The starting design is an antibody Fv that sits against a bacterial cytoplasmic protein, with both its heavy chain (HC) and light chain (LC) meeting a patch of helices and loops.

Target: MEKKILFYGMTKEKMCFNHILLNALDLSEAGFEVKIIFEGGSVTLVENFEKENTGPYKKVKEKGLIAGICFACSKALGVLEANEKSGLPLLNDMMGHAGIKKYAEEGYEIISM

Starting design: VH: QVQLQQSGPRLVRPSQTLSLTCAISGDSDPSDVYIYSWIRQSPSRGLEWLGRTNNLGDKYNKYAVSVESRITVNPDTSRNQFTLQLNSVTPEDTALYYCARESVFSPELGAFDYWGQGTLVTVSS VL: QSALTQPASVSGSPGQSITISCTGTSSDVGRGYNVHWYQQHPDKAPKVLLYENSNRASGVSSRFSGSKSGNTASLTISGLQAEDQADYHCQSWGSSSRYVFGGGTKLTVL

This is the structural model for those sequences.
């Protein structure tokens, strides 16, 4: 039975977020359906990950595991333009923020970090 | 209820600095994040956003491209107010200046939900 | 300079419905950025009317409604009344991550 995991990434700490990326790759290789959302302070990490374009972030993005980046948090934290340039979706389904409702309804297990 | 009360001069000479203050009073949700902006209005340009700060500090300040070399917006959390400084003004900076607030987490997300009363600033010799 | 296009003026008679458009681009409104609407009476500050395309601010009559499709947001005022005579502004985010307003629409109630 295939399991579905959503990582709802909240941490602004790059080292901690890299663990989300590593777990996403590991689970994806094991046959899980995996999605990642950049929420809260983590929206500020995307610009740096895009500039580096190496390691687990590059692989995660190439595999299409990133569902998107919170629009409202990107705006509030001054990184909306940088995040637009990533080509990733800017999610605003929960009053301008990225919500989990769609994933909960689709049977995803939600991991918030 | 929240109120934004503006103060500052109505006449500024060319090449000088325009300085305005916006004082915030009333109930705000301490768990929210508020963004405070300066917006001006003229017959030729309509409403024009100039810049912003927030209650997290000035690290996330943003300014409109048209004024970014001349503008500073500073929070003063100890006085619950924020200021506009626009340097090297010309007659084209003559406008009605507003301060305005938006909330990151309240139901009117992204909209300027409270505005100051407006200050008409004339830049003239 | 406005990045959002509104008609400069619109007019209607009491009881009629009118629609004011606010057109952006595929890089902003068409990308999914929400649009807000403000009503401004003479010598008054703007007041939020609609937020997030279609939600009415507190105390706003149900005669005001909004929608967004493609690159265009619309404000509709049904059952026009004399007090609706005002300037109407739309606002969103521009492609450069900055706030943008429409040029404004003067509504005249005849």

Numbering is sequential along each chain; binder residues carry HC or LC, and unprefixed residues belong to the target. HC E102 forms a salt bridge with K75, while HC V104 and HC F105 reach H97. LC Y33 and LC W93 lie against F71, and LC R31 meets E84. All structures and outcomes here come from computation, not from measurement. Each mutant is compared with the parent sequence, the best design so far.

## Mutant 1

HC R52 hydrogen-bonds to the backbone of K75 and A76, while LC R98 has no steady contact. What does HC R52Q with LC R98Y do?

Result: The mutant ranks higher and becomes the parent sequence. HC Q52 only grazes K75 and LC Y98 finds no steady partner, but HC K62 gains a salt bridge with E81. Shedding positive charge near K75 may help, though neither mutation is tested alone.

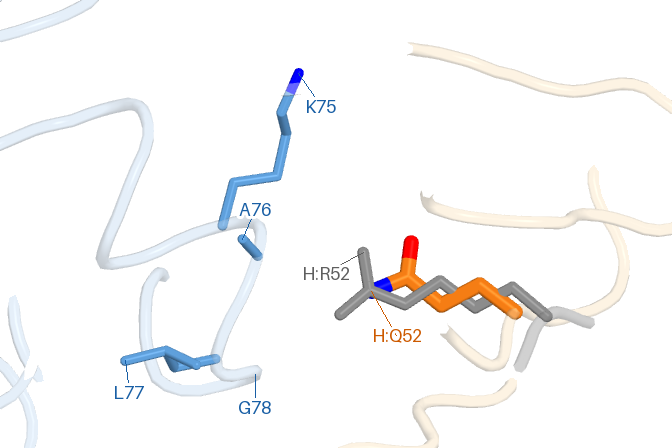
HC R52Q beside K75, A76, L77 and G78, with the old side chain gray, the new one orange and target residues blue. Here and below, any dashes link polar atoms that lie close in one sampled model; some don't hold up in repeat predictions, and the text doesn't count them.

## Mutant 2

HC F105 rests against H97, and HC G110 just reaches K75. How does HC F105R/G110D fare?

Result: It scores far below the parent sequence. The model cannot place the binder reliably, so no contacts explain the loss.

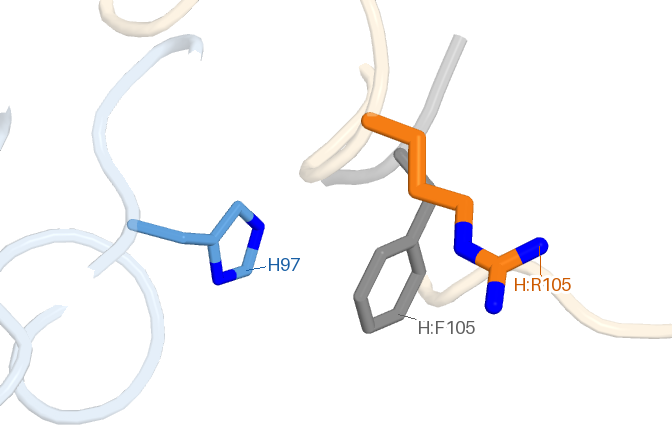
HC F105R with target H97.

## Mutant 3

HC L109 now only brushes M95, as HC G110 does K75. What follows from HC L109I/G110D?

Result: A predicted gain, and both mutations are kept. HC I109 still brushes M95, HC D110 lightly meets K75, M95 and G96, and LC Y98 gains a hydrogen bond to the S74 backbone. The aspartate may complement K75, and its acceptance here points to HC F105R as the earlier problem.

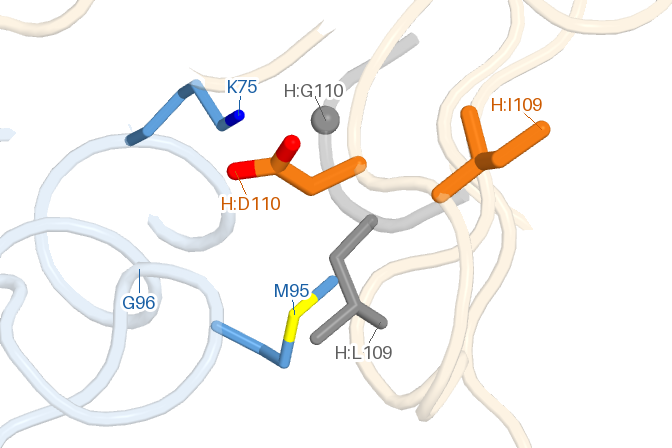
HC L109I/G110D with target K75, M95 and G96.

## Mutant 4

Can leucine stand in for the ring that lies against H97, in HC F105L?

Result: This mutant is less likely to bind, by the model. Leucine scarcely reaches H97, suggesting that the histidine favors a broad aromatic face.

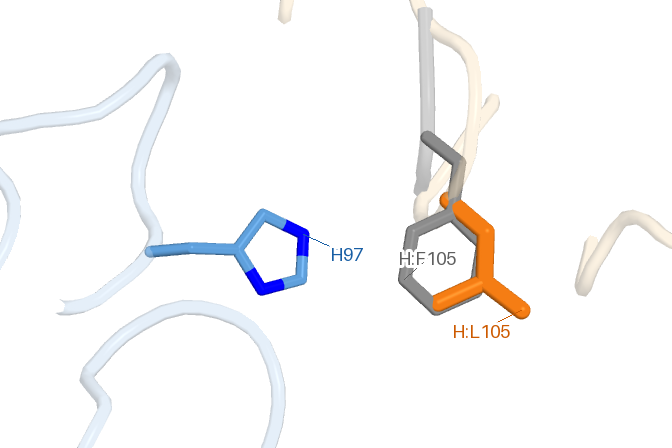
HC F105L with target H97.

## Mutant 5

HC E102 pairs with K75, and LC N34 grazes N92. What happens with HC E102D and LC N34L?

Result: The pair ranks lower. The salt bridge survives and LC L34 settles against N92, but LC Y98 trades hydrogen bonds to the S74 and K75 backbone for one to G78. Either mutation could be responsible.

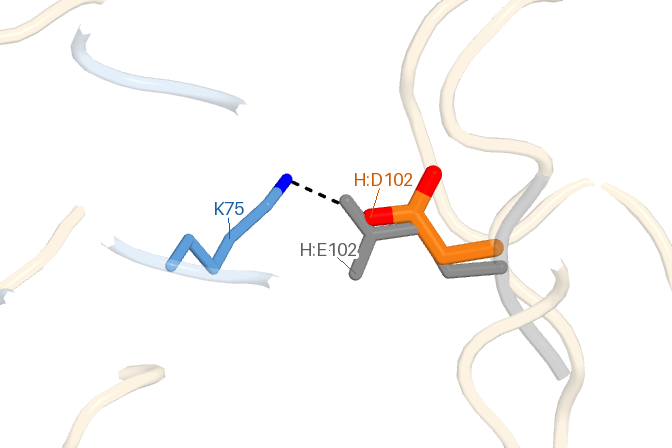
HC E102D with target K75.

## Mutant 6

LC Y33 contacts F71 and hydrogen-bonds to E84, while HC D110 skims K75, M95 and G96. How about HC D110G with LC Y33F?

Result: A large predicted loss. Phenylalanine keeps the F71 contact but lacks the hydroxyl that bonds to E84, and glycine skims only K75. Both removals may contribute.

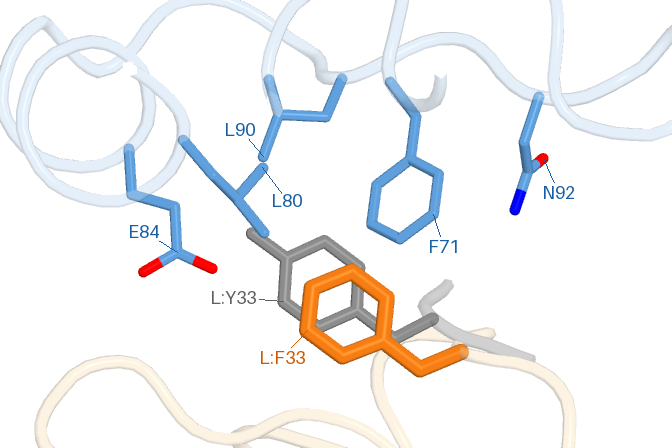
LC Y33F with target F71, L80, E84, L90 and N92.

## Mutant 7

LC W93 spans F71, K75 and L80. What does the flexible side chain of LC W93M do here?

Result: It is predicted to bind far worse. Methionine holds F71 and L80 but loses K75, and LC G32 loses its hydrogen bond to N92. A rigid ring probably supports the lysine's hydrocarbon stem better.

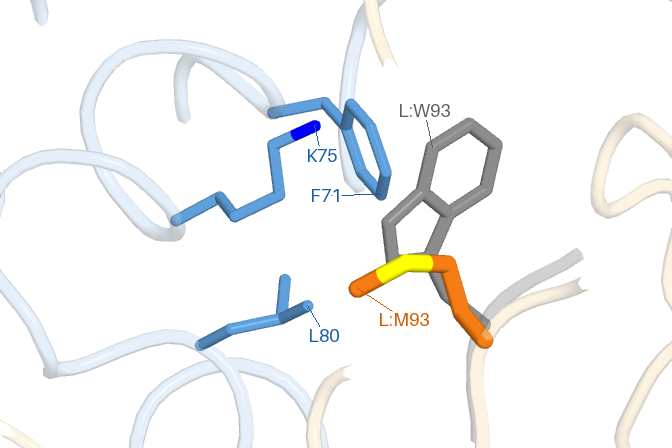
LC W93M with target F71, K75 and L80.

## Mutant 8

HC F105 covers H97, and LC S95 lies at the fringe of E81 and E84. Where does HC F105I with LC S95T rank?

Result: Far lower than the parent sequence. Threonine keeps the same faint contacts, while isoleucine, like leucine, largely gives up H97. The missing ring is a likely cause, although threonine may add to the cost.

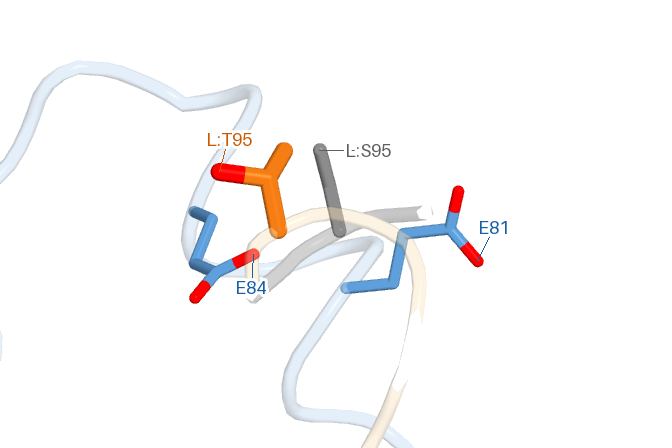
LC S95T with target E81 and E84.

## Mutant 9

LC R31 leans on E84, which LC S95 also grazes along with E81. What comes of LC R31H/S95G?

Result: The mutant is much less likely to bind, by the model. Histidine has no steady contact, glycine grazes only E84, and HC K62 loses its salt bridge with E81. The hold on this acidic patch seems to loosen.

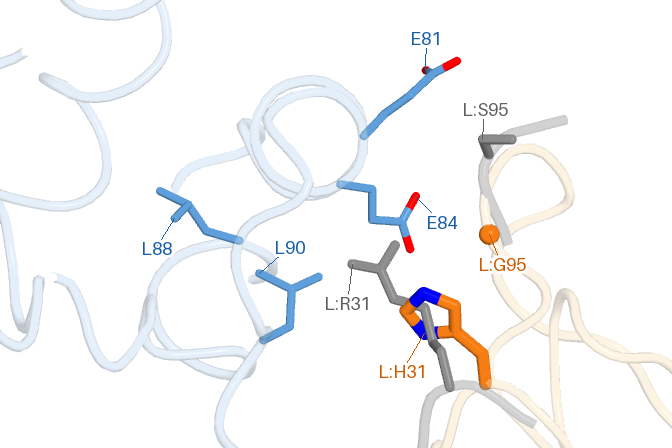
LC R31H/S95G with target E81, E84, L88 and L90.

## Mutant 10

LC Y98 now contacts K75, G78 and L80 and hydrogen-bonds to the S74 and K75 backbone; LC R31 meets E84. What does LC R31A/Y98F change?

Result: It scores below the parent sequence. Alanine loses E84, and phenylalanine retains only G78 and L80. The arginine's reach and the tyrosine's hydroxyl may both matter.

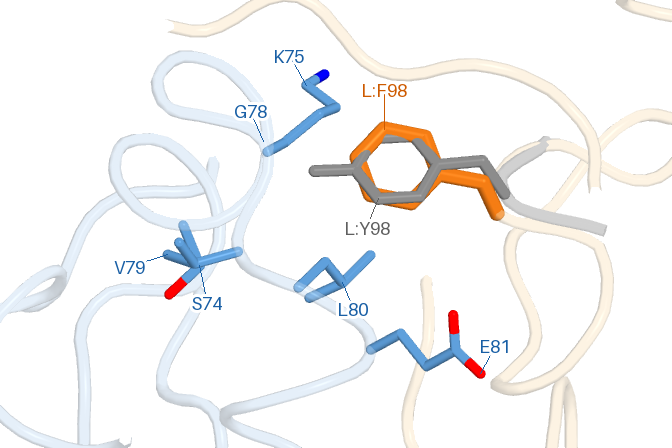
LC Y98F with target S74, K75, G78, V79, L80 and E81.

## Mutant 11

LC Y33 lies against F71 and E84 and hydrogen-bonds to the latter. How does the smaller ring of LC Y33H compare?

Result: A predicted loss. Histidine keeps the hydrogen bond but loses the packing, suggesting that this position needs size as well as a donor.

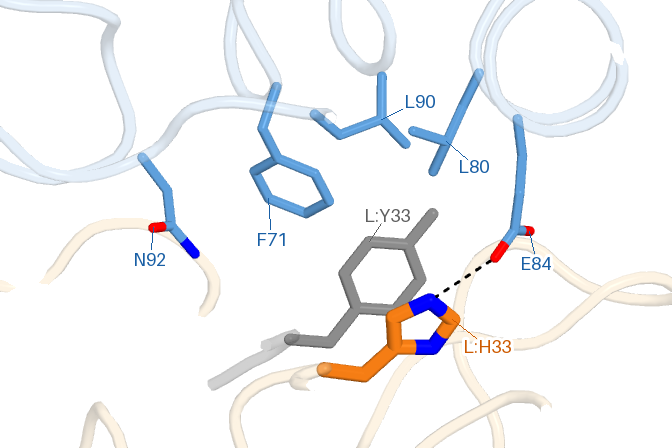
LC Y33H with target F71, L80, E84, L90 and N92.

## Mutant 12

HC E102 bridges to K75, and LC R31 rests on E84. What if HC E102D and LC R31A shorten both?

Result: The combination ranks far lower. The salt bridge persists, but alanine leaves E84, and LC Y51 and LC E52 lose their packing against M95. Each mutation has appeared in a losing pair, so their costs may add up.

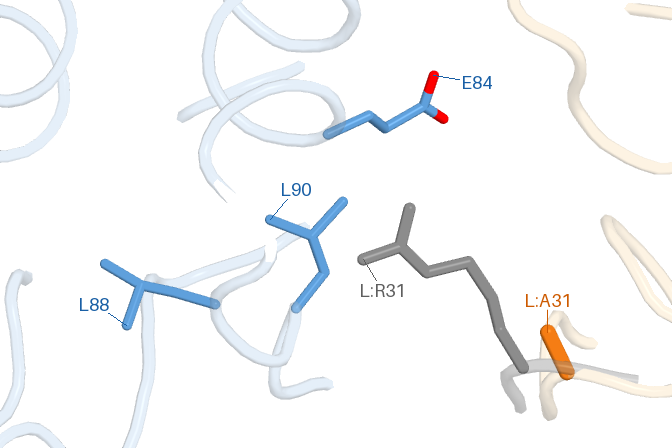
LC R31A with target E84, L88 and L90.

## Mutant 13

HC E108 makes only glancing contact with M95. Does HC E108D matter?

Result: The mutant is predicted to bind better and becomes the parent sequence. Aspartate makes the same glancing contact, so the interface offers no clear explanation.

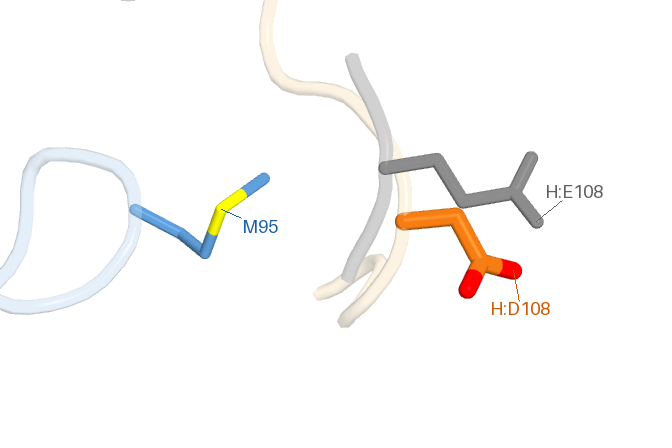
HC E108D with target M95.

## Mutant 14

HC V104 sits against A76 and bonds to H97 through its own backbone, while HC S106 brushes M95. What does the added bulk of HC V104I/S106V bring?

Result: It ranks lower. The contacts are unchanged and do not account for the drop.

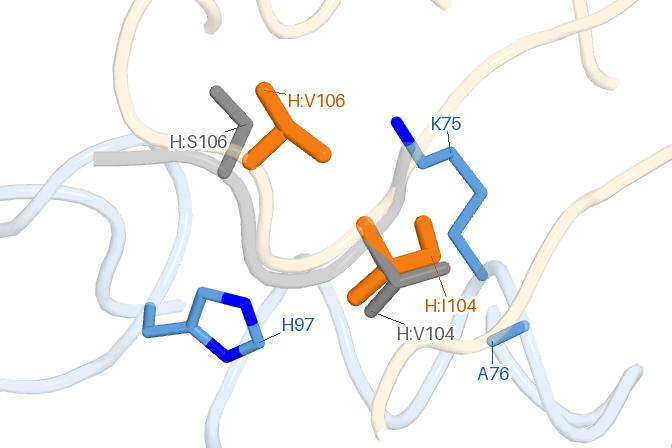
HC V104I/S106V with target K75, A76 and H97.

## Mutant 15

LC W93 still covers F71, K75 and L80. How does LC W93Y fare?

Result: It scores above the parent sequence and is carried forward. Tyrosine keeps F71 and K75 while releasing L80, and LC Y98 shifts its hydrogen bonds from the S74 and K75 backbone to that of G78 and V79. Set beside methionine, this suggests that a ring against K75 matters more here than reaching L80.

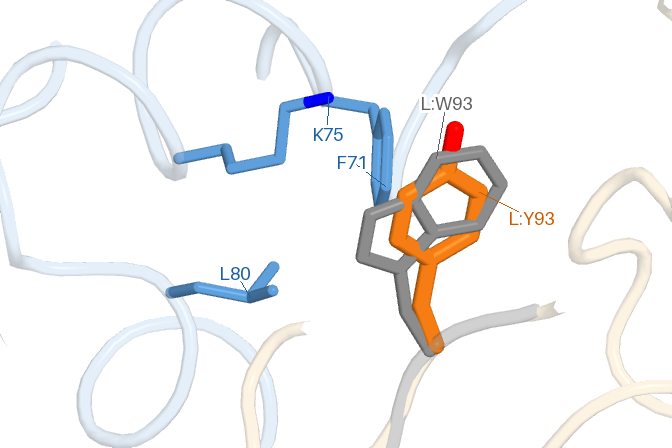
LC W93Y with target F71, K75 and L80.

## Mutant 16

HC L56 hardly reaches L77. What does the larger side chain of HC L56W do?

Result: It is predicted to bind worse. Tryptophan does settle against L77, and LC E52 gains a hydrogen bond to the M95 backbone, so the contacts leave the loss unexplained.

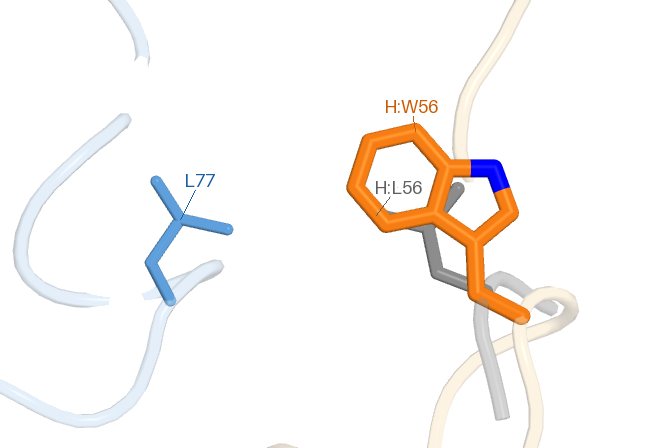
HC L56W with target L77.

## Mutant 17

HC E102 pairs with K75, while LC E52 contacts M95 and hydrogen-bonds to the G96 backbone. What follows from HC E102Q with LC E52R?

Result: A large predicted loss. Glutamine forfeits the salt bridge, arginine keeps M95 but drops the G96 bond, and LC Y99 loses its hydrogen bond to K75. The shift toward positive charge probably suits this site poorly, though the two mutations cannot be separated.

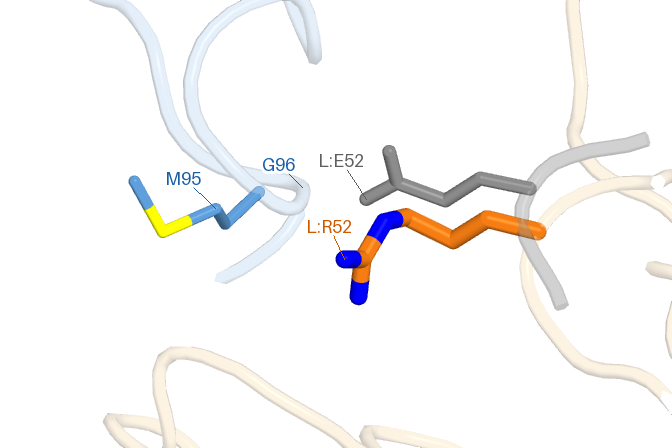
LC E52R with target M95 and G96.

## The final design and what the target favors

The best design is mutant 15, which carries HC R52Q/E108D/L109I/G110D and LC W93Y/R98Y and ranks far higher than the start.

Final design: VH: QVQLQQSGPRLVRPSQTLSLTCAISGDSDPSDVYIYSWIRQSPSRGLEWLGQTNNLGDKYNKYAVSVESRITVNPDTSRNQFTLQLNSVTPEDTALYYCARESVFSPDIDAFDYWGQGTLVTVSS VL: QSALTQPASVSGSPGQSITISCTGTSSDVGRGYNVHWYQQHPDKAPKVLLYENSNRASGVSSRFSGSKSGNTASLTISGLQAEDQADYHCQSYGSSSYYVFGGGTKLTVL

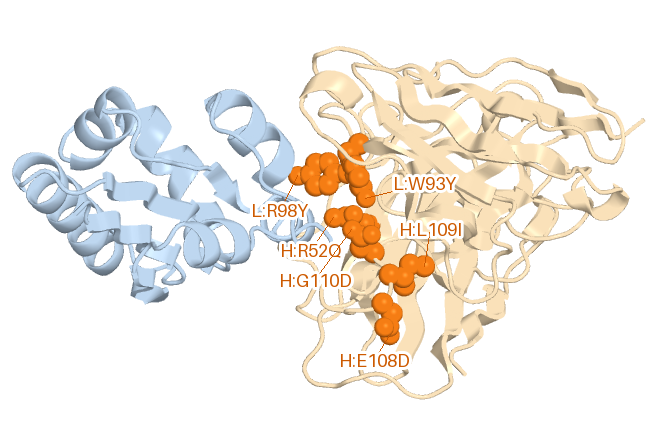
The whole final complex, with the target pale blue, the binder pale orange and side chains that differ from the start as orange spheres.

The predictions favor a binder that surrounds K75, with a glutamate at HC 102 for the salt bridge and tyrosines at LC 93, LC 98 and LC 99 around the lysine. LC Y98 also offers hydrogen bonds to the target's backbone from G78 to L80. Beyond this core, they favor phenylalanine at HC 105 against H97, and tyrosine at LC 33 to both cover F71 and bond to E84. Near M95, the preferred design is acidic, with HC D108, HC D110 and LC E52.

The predictions argue against swapping those rings for aliphatic side chains at HC 105 or LC 93, shrinking the ring at LC 33, or placing tryptophan at HC 56. Less certainly, since the mutations come in pairs, they disfavor removing the hydroxyls of LC Y33 and LC Y98, replacing LC R31, shortening or neutralizing HC E102, enlarging HC V104 and HC S106, and adding positive charge near M95 and H97.